Researcher: The binder, an antibody Fv, covers a mostly helical surface of 4a-hydroxytetrahydrobiopterin dehydratase from an Actinomycetes bacterium, where small hydrophobic side chains lie among charged ones.

The target sequence is: MSSAAPLSHEVIDAALADSPWVRDGDVMTLTKTCGSFPESLGFVVAVGAIAESLDHHPDIAIAYTKVTLRVSTHDAGALTEKDLELAARVDKLA

The starting design is: VH: DVQLVESGGGLVQPGGSLRLSCTVSGITISNVLITWVRQAPGKGLEYIGYILGKGTTGYADSVKGRFTISKDTSKNTVYLQMNSLRAEDTAVYYCARTRVLYVILDLWGQGTLVTVSS VL: DIQMTQSPSTLSASVGDRVTITCQSSQNLTLFKSPSWYQQKPGKAPKLLIYWADDLESGVPSRFSGSGSGTEFTLTISSLQPDDFATYYCAGGPNILRTTFGQGTKLEIK

Modelled complex:
């Protein structure tokens, strides 16, 4: 496991211009409202598989059909390419 | 439609300087990443450097210290200032729009030729 | 920096043939660092075909496909058309802002 270098907020914002993820400080957040509770659980399982394959895990919250993902790179104290890679793979699920 | 058009190429002697322009239409450059790529005659593509919408730049080692990328948002134009030119800098120079999350250059200009020769 | 090595350097083929071009990276590449593929015809700028190793860019014919993971990636053209004779480049980067191109593969009519 190698640590990733911090990315500036300018770089993160440039990447997220093409993505539904939003940045707040050193956290990236995605909120998705699914069509049903089973669909929201299915989405969470798919995100979990991506996170495990990357060894990089978001915080996940489910409120009925609303799923909230929050990710940052704790050992860097910043956002990194690991956060963007998770976001890109999650975006591809849609 | 979004278009990128390079200009400013020409013949220059070794040690000389030249400024290339990349004029963008259809979008504002304040929100895009522009990358310069060159291609020596009969050779492959070589990354040169980039400029982010807010002005942060990066460069390939082969040109670092000699080339500078800047922009003028009022003219919607990115510049490549090339100093201390060498024969190996002879190439067609392209500017391209970069989509950062996808790590791609999805729109390219037509290129402008720079020839460095005595 | 990483190295992107394409093979073959030149490929001769006929209309209707299936061809495969290989790109090998010096480092393991992950999703958004995974190679993109570009087509270039003489006197023209490169055109994006594939991104993230296997996603087809909009407007690109479905006969083009990409595959691979890790350090080995391929571009396949399932049935060559006259318009496909060109030079092909893979590209990837050590990070999201910097791109390294392969040396190119010239696809010529046999």
């Amino acid at each position: 496991m190698s640590s990733a270098a911090p990315l500036s907020h300018e770089v993160i914002d440039a990447a997220l211009a093409d993505s539904p993820w939003v940045r707040d400080g050193d956290v990236m957040t995605l909120t998705k409202t699914c069509g049903s509770f089973p669909e929201s659980l299915g989405f969470v399982v798919a995100v979990g598989a991506i996170a495990e394959s990357l060894d990089h895990h978001p915080d996940i919250a489910i409120a009925y059909t609303k799923v909230t993902l929050r990710v940052s790179t704790h050992d860097a104290g910043a956002l990194t390419e690991k956060d963007l890679e998770l976001a890109a793979r999650v975006d591809k699920l849609a | 439609d979004v278009q990128l058009v390079e200009s400013g190429g020409g013949l220059v002697q070794p040690g000389g300087s030249l400024r290339l322009s990349c004029t963008v239409s259809g979008i504002t450059i304040s929100n895009v990443l522009i990358t310069w790529v060159r291609q020596a005659p009969g050779k492959g593509l070589e990354y040169i450097g980039y400029i982010l919408g807010k002005g942060t730049t990066g460069y390939a080692d082969s040109v670092k210290g000699r080339f500078t990328i800047s922009k003028d948002t009022s003219k919607n134009t990115v510049y490549l200032q090339m100093n201390s030119l060498r024969a190996e800098d002879t190439a067609v120079y392209y500017c391209a729009r970069t989509r950062v999350l996808y790590v791609i250059l999805d729109l390219w200009g037509q290129g402008t030729l720079v020839t460095v020769s005595s | 920096d990483i190295q992107m090595t394409q093979s073959p350097s030149t490929l001769s083929a006929s209309v209707g043939d299936r061809v495969t071009i290989t790109c090998q990276s010096s480092q393991n590449l992950t999703l958004f660092k995974s190679p993109s593929w570009y087509q270039q015809k003489p006197g023209k700028a490169p055109k994006l075909l594939i991104y993230w190793a296997d996603d087809l860019e909009s407007g690109v014919p479905s006969r083009f496909s990409g595959s691979g993971s890790g350090t080995e990636f391929t571009l396949t053209i399932s049935s060559l058309q006259p318009d496909d004779f060109a030079t092909y480049y893979c590209a990837g980067g050590p990070n999201i802002l910097r791109t390294t191109f392969g040396q190119g593969t010239k696809l010529e009519i046999k």

Modeller: All structures and outcomes here are computed, not measured. Binder residues carry HC or LC, for heavy or light chain, and the rest are the target's. Numbering runs sequentially along each chain.

Researcher: Is the first candidate, HC Y102F, predicted to be favourable or unfavourable for binding?

Modeller: Strongly unfavourable. This CDR-H3 tyrosine only grazes D18, yet removing its hydroxyl leaves no reliable pose. So faint a contact doesn't explain the loss.

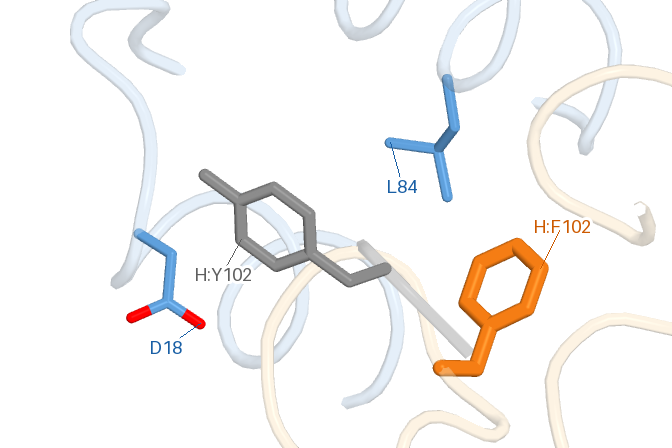
HC Y102F near D18 and L84, overlaid on the earlier pose, with the old side chain gray, the new one orange and target residues blue. In every panel, a dashed line is a polar contact in that particular model; the discussion ignores those that don't recur across predictions.

Researcher: Assuming LC I96V were built, would it beat the running best?

Modeller: Probably not; it is predicted to fall far short. In CDR-L3, isoleucine lies against V11 and E81, with a backbone hydrogen bond to E81. Valine keeps only the E81 packing, and the HC R99 salt bridge to D18 also goes. The shorter side chain seems to underfill this spot.

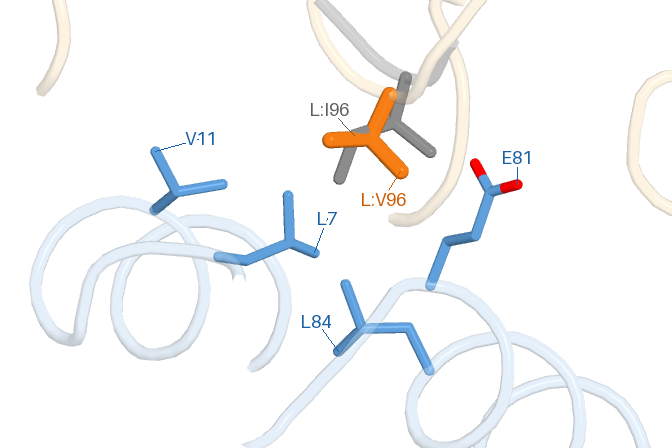
LC I96V with L7, V11, E81 and L84.

Researcher: If LC T30N were the only difference, would predicted binding remain the same?

Modeller: Yes, about the same. The CDR-L1 threonine packs against E85 and hydrogen-bonds to it, while asparagine makes no lasting contact. That bond appears dispensable.

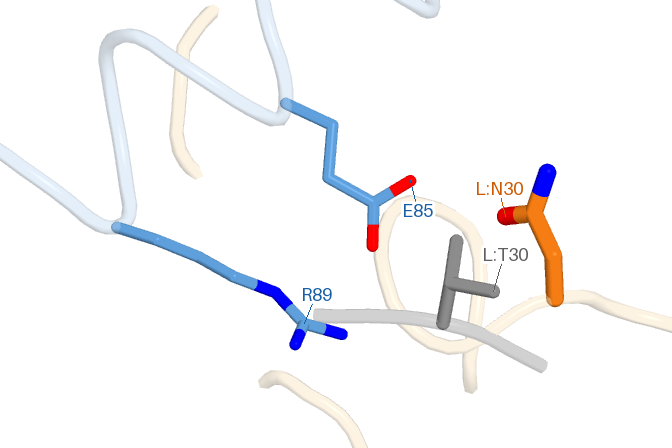
LC T30N with E85 and R89.

Researcher: Can HC L52N be regarded as beneficial for engaging the target?

Modeller: No, it is predicted to be very detrimental. The CDR-H2 leucine rests against E10, and asparagine gives no dependable pose. Glutamate has a nonpolar stem, which probably suits a hydrophobic neighbour better than an amide.

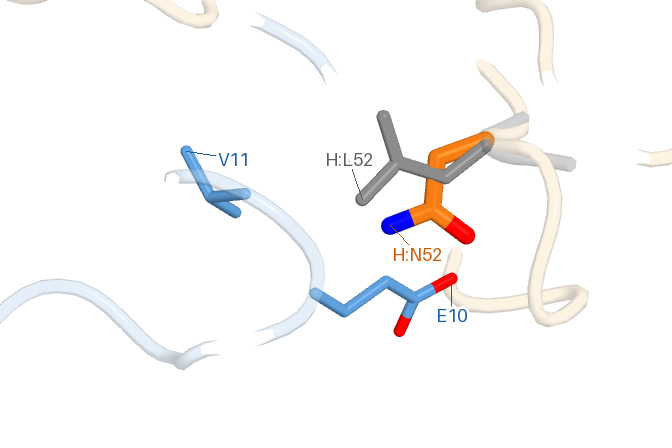
HC L52N overlaid on the earlier pose, with E10 and V11.

Researcher: Would HC V100W/L101V bind any differently from the running best?

Modeller: Yes, far more weakly in the prediction. In CDR-H3, HC V100 covers A14 and A15, and HC L101 covers A15, L84 and A88. The variant has no convincing pose. Reshaping both may spoil a close hydrophobic fit, though neither can be singled out.

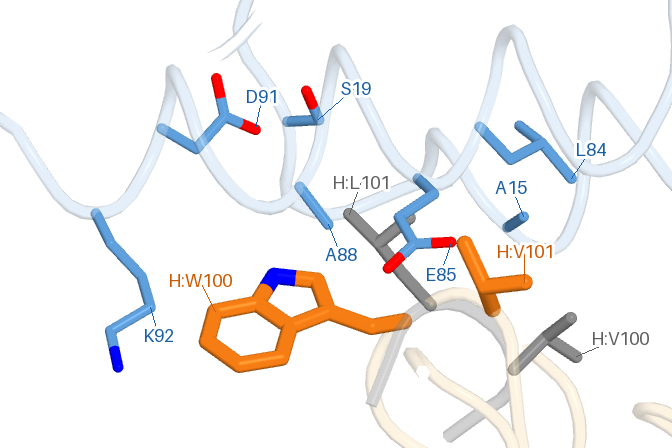
HC V100W/L101V with target residues including A15, L84 and A88.

Researcher: Is HC L52F/LC L31V favourable or unfavourable?

Modeller: Very unfavourable for predicted binding. The HC leucine packs against E10, while the LC leucine, in CDR-L1, touches R89 and bonds to E85 through its backbone. No trustworthy pose remains. Either the bulky ring or the shorter valine could be responsible.

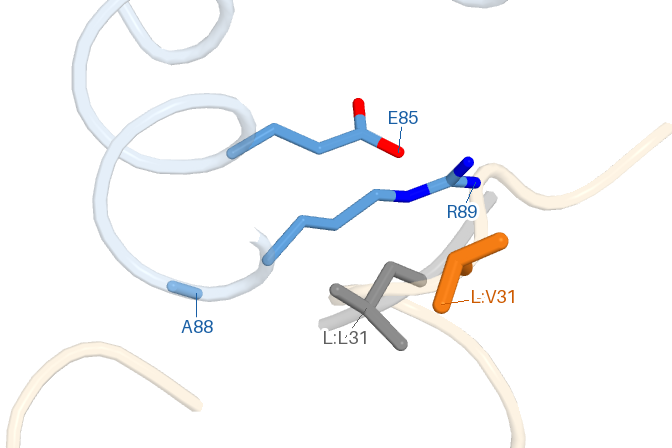
LC L31V overlaid on the earlier pose, with E85, A88 and R89.

Researcher: Would HC Y102F/LC N95D, if built, outperform the running best?

Modeller: Probably not; it is predicted to trail badly. The original residues just brush D18 and E81 respectively, and the variant finds no secure pose. Aspartate in CDR-L3 might repel E81, but HC Y102F does comparable damage alone.

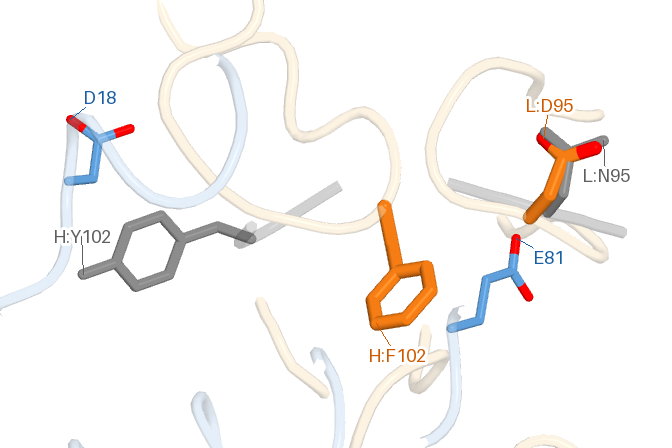
HC Y102F/LC N95D overlaid on the earlier pose, with D18 and E81.

Researcher: With HC I104K as the only change, would binding stay the same?

Modeller: No, it is predicted to increase, and this becomes the running best. Neither side chain at this CDR-H3 position holds a contact with the target. HC G55 gains a backbone hydrogen bond to E10, so the effect may be indirect; the contacts don't show how.

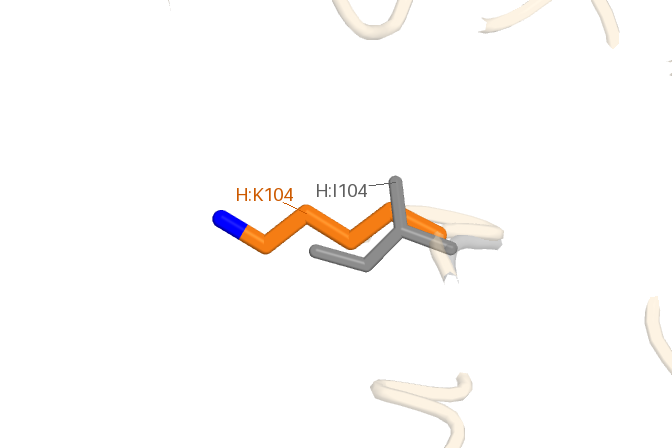
HC I104K, with no target residue close enough to draw.

Researcher: Can HC L101G/LC N95K be counted as beneficial?

Modeller: No, it is predicted to be highly detrimental. Glycine gives up the packing on A15, L84 and A88, and lysine forms no salt bridge with nearby E81. LC Y51 and LC W52 also lose K92, although CDR-L1 gains contacts. The missing leucine is a plausible cause, but it isn't isolated.

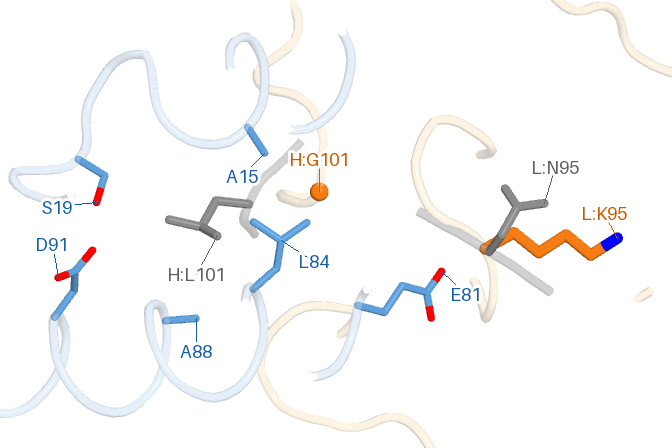
HC L101G/LC N95K with target residues including A15, E81, L84 and A88.

Researcher: Would HC N31R make any difference to binding?

Modeller: Essentially none is predicted. Asparagine and arginine alike only skim A17 from CDR-H1, and the added charge finds no partner.

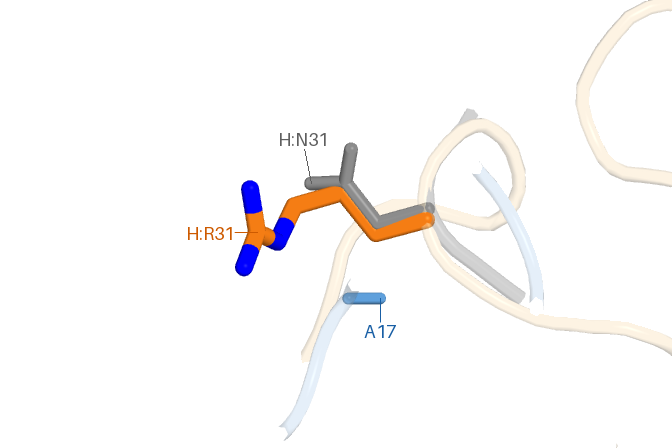
HC N31R with A17.

Researcher: Is HC V52 in place of leucine, HC L52V, favourable or unfavourable?

Modeller: Neither; predicted binding is about level. Valine still packs against E10, though the HC G55 bond to E10 and the HC V100 contact with A14 lapse. Given the asparagine result, aliphatic character seems to matter more here than length.

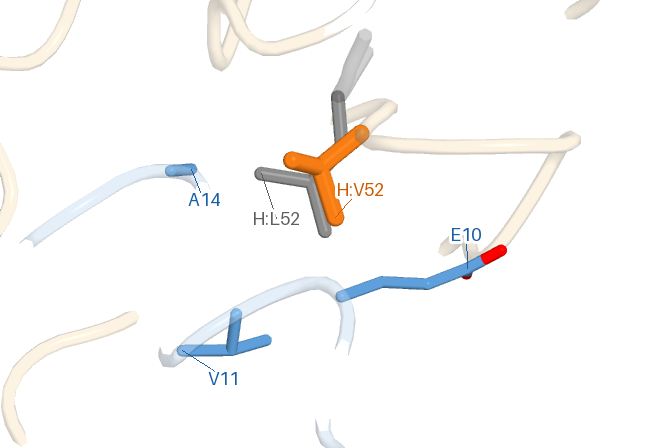
HC L52V with E10, V11 and A14.

Researcher: Assuming HC V100W were built by itself, would it beat the running best?

Modeller: Probably not; predicted binding is far weaker. Valine sits on A14 and A15, whereas tryptophan meets V11 and A15, and HC K54 and HC G55 lose their backbone bonds to E10. The large ring probably pries the heavy chain from this helix, which could also account for the earlier double mutation.

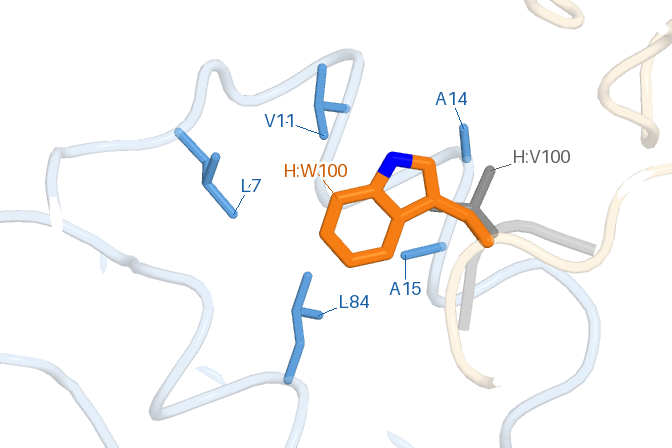
HC V100W with target residues including V11, A14 and A15.

Researcher: If HC R99K were the only difference, would binding hold steady?

Modeller: Yes, it is expected to stay much the same. In CDR-H3, lysine keeps arginine's packing against D18 but loses the salt bridge. That particular ion pair seems inessential, at least while a positive charge stays nearby.

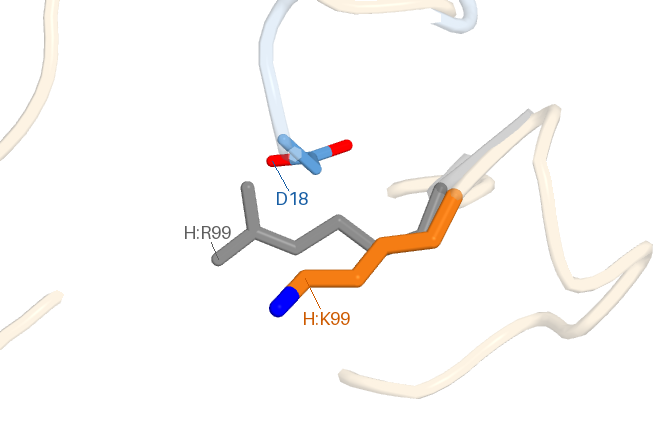
HC R99K with D18.

Researcher: Can LC F32Y be regarded as beneficial?

Modeller: Yes, it is predicted to help, and it joins HC I104K in the running best. In the preceding design, this CDR-L1 phenylalanine packs against L84 and E85, with a backbone bond to E85. Tyrosine lacks that bond but spans E81, L84 and E85. A ring with a polar tip plausibly suits a leucine flanked by glutamates.

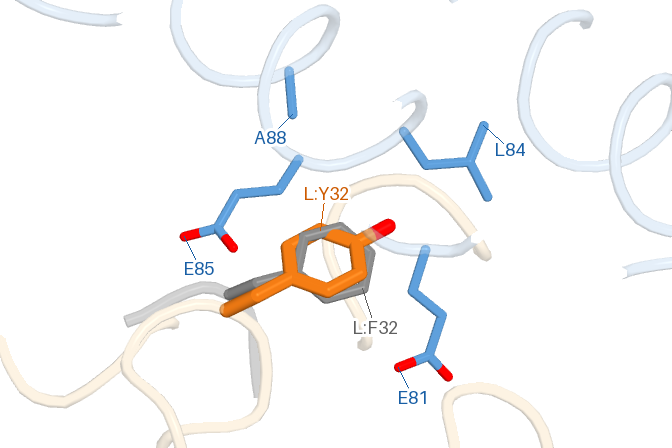
LC F32Y with E81, L84, E85 and A88.

Researcher: Would LC K33F bind the target any differently?

Modeller: No, essentially no differently in the prediction. The CDR-L1 lysine packs against E81 and forms a salt bridge with it, while phenylalanine only packs. Covering E81 may count for more than pairing with its charge.

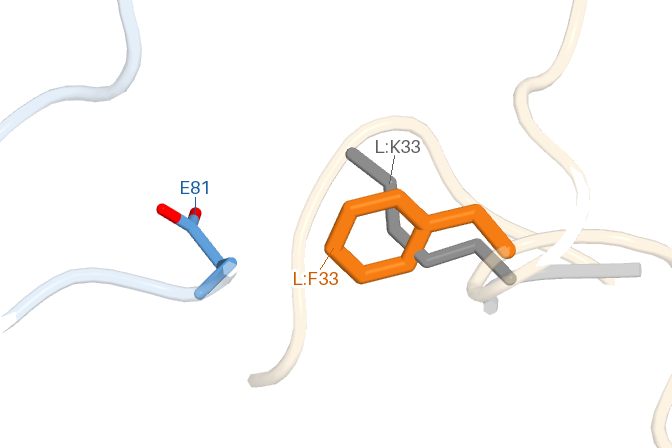
LC K33F with E81.

Researcher: Is HC Y102H/LC Y51F favourable or unfavourable?

Modeller: Unfavourable; predicted binding falls. In the running best, HC Y102 leans on K92, and the framework residue LC Y51 hydrogen-bonds to it. Neither replacement keeps its contact, and phenylalanine has no hydroxyl to offer. Losing hold of K92 probably matters, but the blame can't be divided.

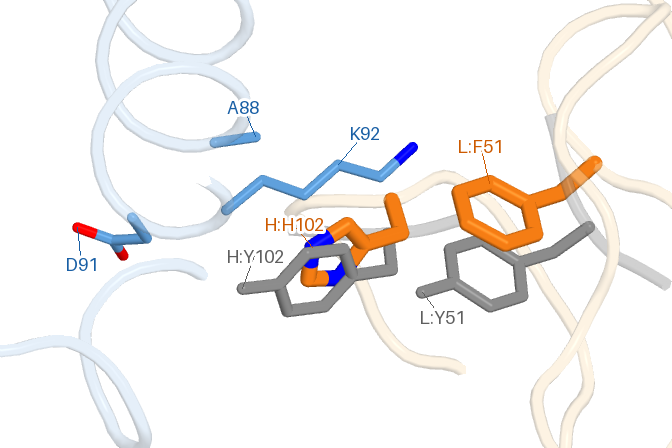
HC Y102H/LC Y51F with A88, D91 and K92.

Researcher: If LC Y51R were built, would it overtake the running best?

Modeller: Probably not; it is expected to bind far more weakly. Arginine loses the hydrogen bond to K92 and makes no stable contact, while packing on A14 and L84 slips elsewhere. Both replacements tried here forfeit that bond, and arginine may also repel the lysine.

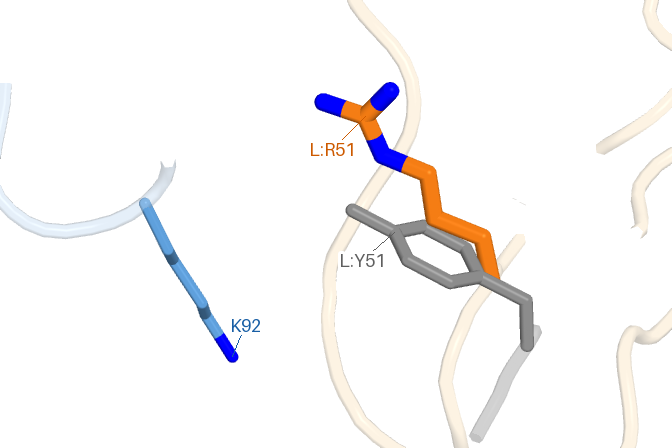
LC Y51R with K92.

Researcher: If HC V32R/LC I96L were the only changes, would binding remain the same?

Modeller: No, it is predicted to increase, and both are kept. In CDR-H1, valine has no regular target contact, whereas arginine lies against A17 and forms a salt bridge with D18. Leucine packs against E81 as isoleucine does, retaining the bulk that valine lacks at LC 96. HC T56 also gains a backbone bond to E10. The new salt bridge is an appealing explanation, but neither mutation is tested alone.

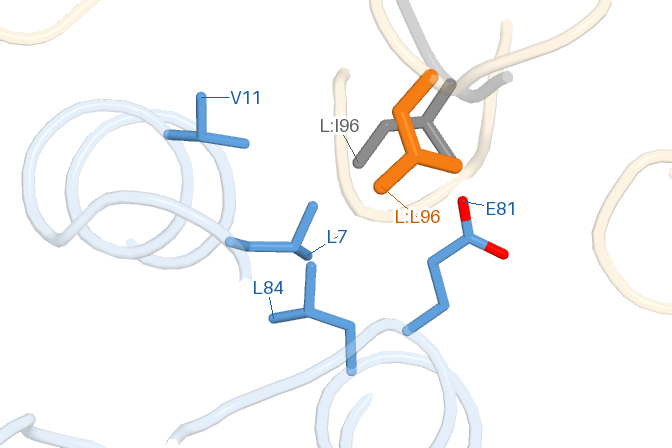
LC I96L with L7, V11, E81 and L84.

Researcher: Which design comes out best overall?

Modeller: That one, carrying HC V32R/I104K and LC F32Y/I96L. Its modelled interface is confident, and its predicted binding is far better than the starting design's.

Its sequence is: VH: DVQLVESGGGLVQPGGSLRLSCTVSGITISNRLITWVRQAPGKGLEYIGYILGKGTTGYADSVKGRFTISKDTSKNTVYLQMNSLRAEDTAVYYCARTRVLYVKLDLWGQGTLVTVSS VL: DIQMTQSPSTLSASVGDRVTITCQSSQNLTLYKSPSWYQQKPGKAPKLLIYWADDLESGVPSRFSGSGSGTEFTLTISSLQPDDFATYYCAGGPNLLRTTFGQGTKLEIK

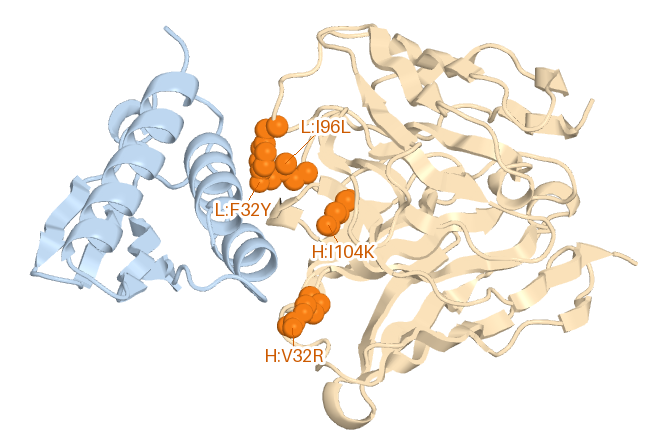
The final complex, with the target pale blue, the binder pale orange and side chains that differ from the start as orange spheres.

Researcher: What does this target want from a binder?

Modeller: The predictions favour a snug aliphatic centre: a small valine at HC 100 over A14 and A15, and probably leucine at HC 101 across A15, L84 and A88. Beside these, they favour leucine or valine at HC 52 against E10, which CDR-H2 also hydrogen-bonds, and isoleucine or leucine at LC 96 against E81.

Tyrosines suit the mixed polar and nonpolar patches: LC 32 over E81, L84 and E85, and LC 51 and HC 102 at K92, which LC W52 and LC D55 also engage. The best design has arginine at HC 32 facing D18, and lysine at HC 104, whose benefit is unexplained. The individual polar bonds from LC T30, LC K33 and HC R99 look replaceable.

The predictions argue against tryptophan at HC 100, asparagine at HC 52, valine at LC 96, phenylalanine at HC 102, and arginine at LC 51 beside the target's K92.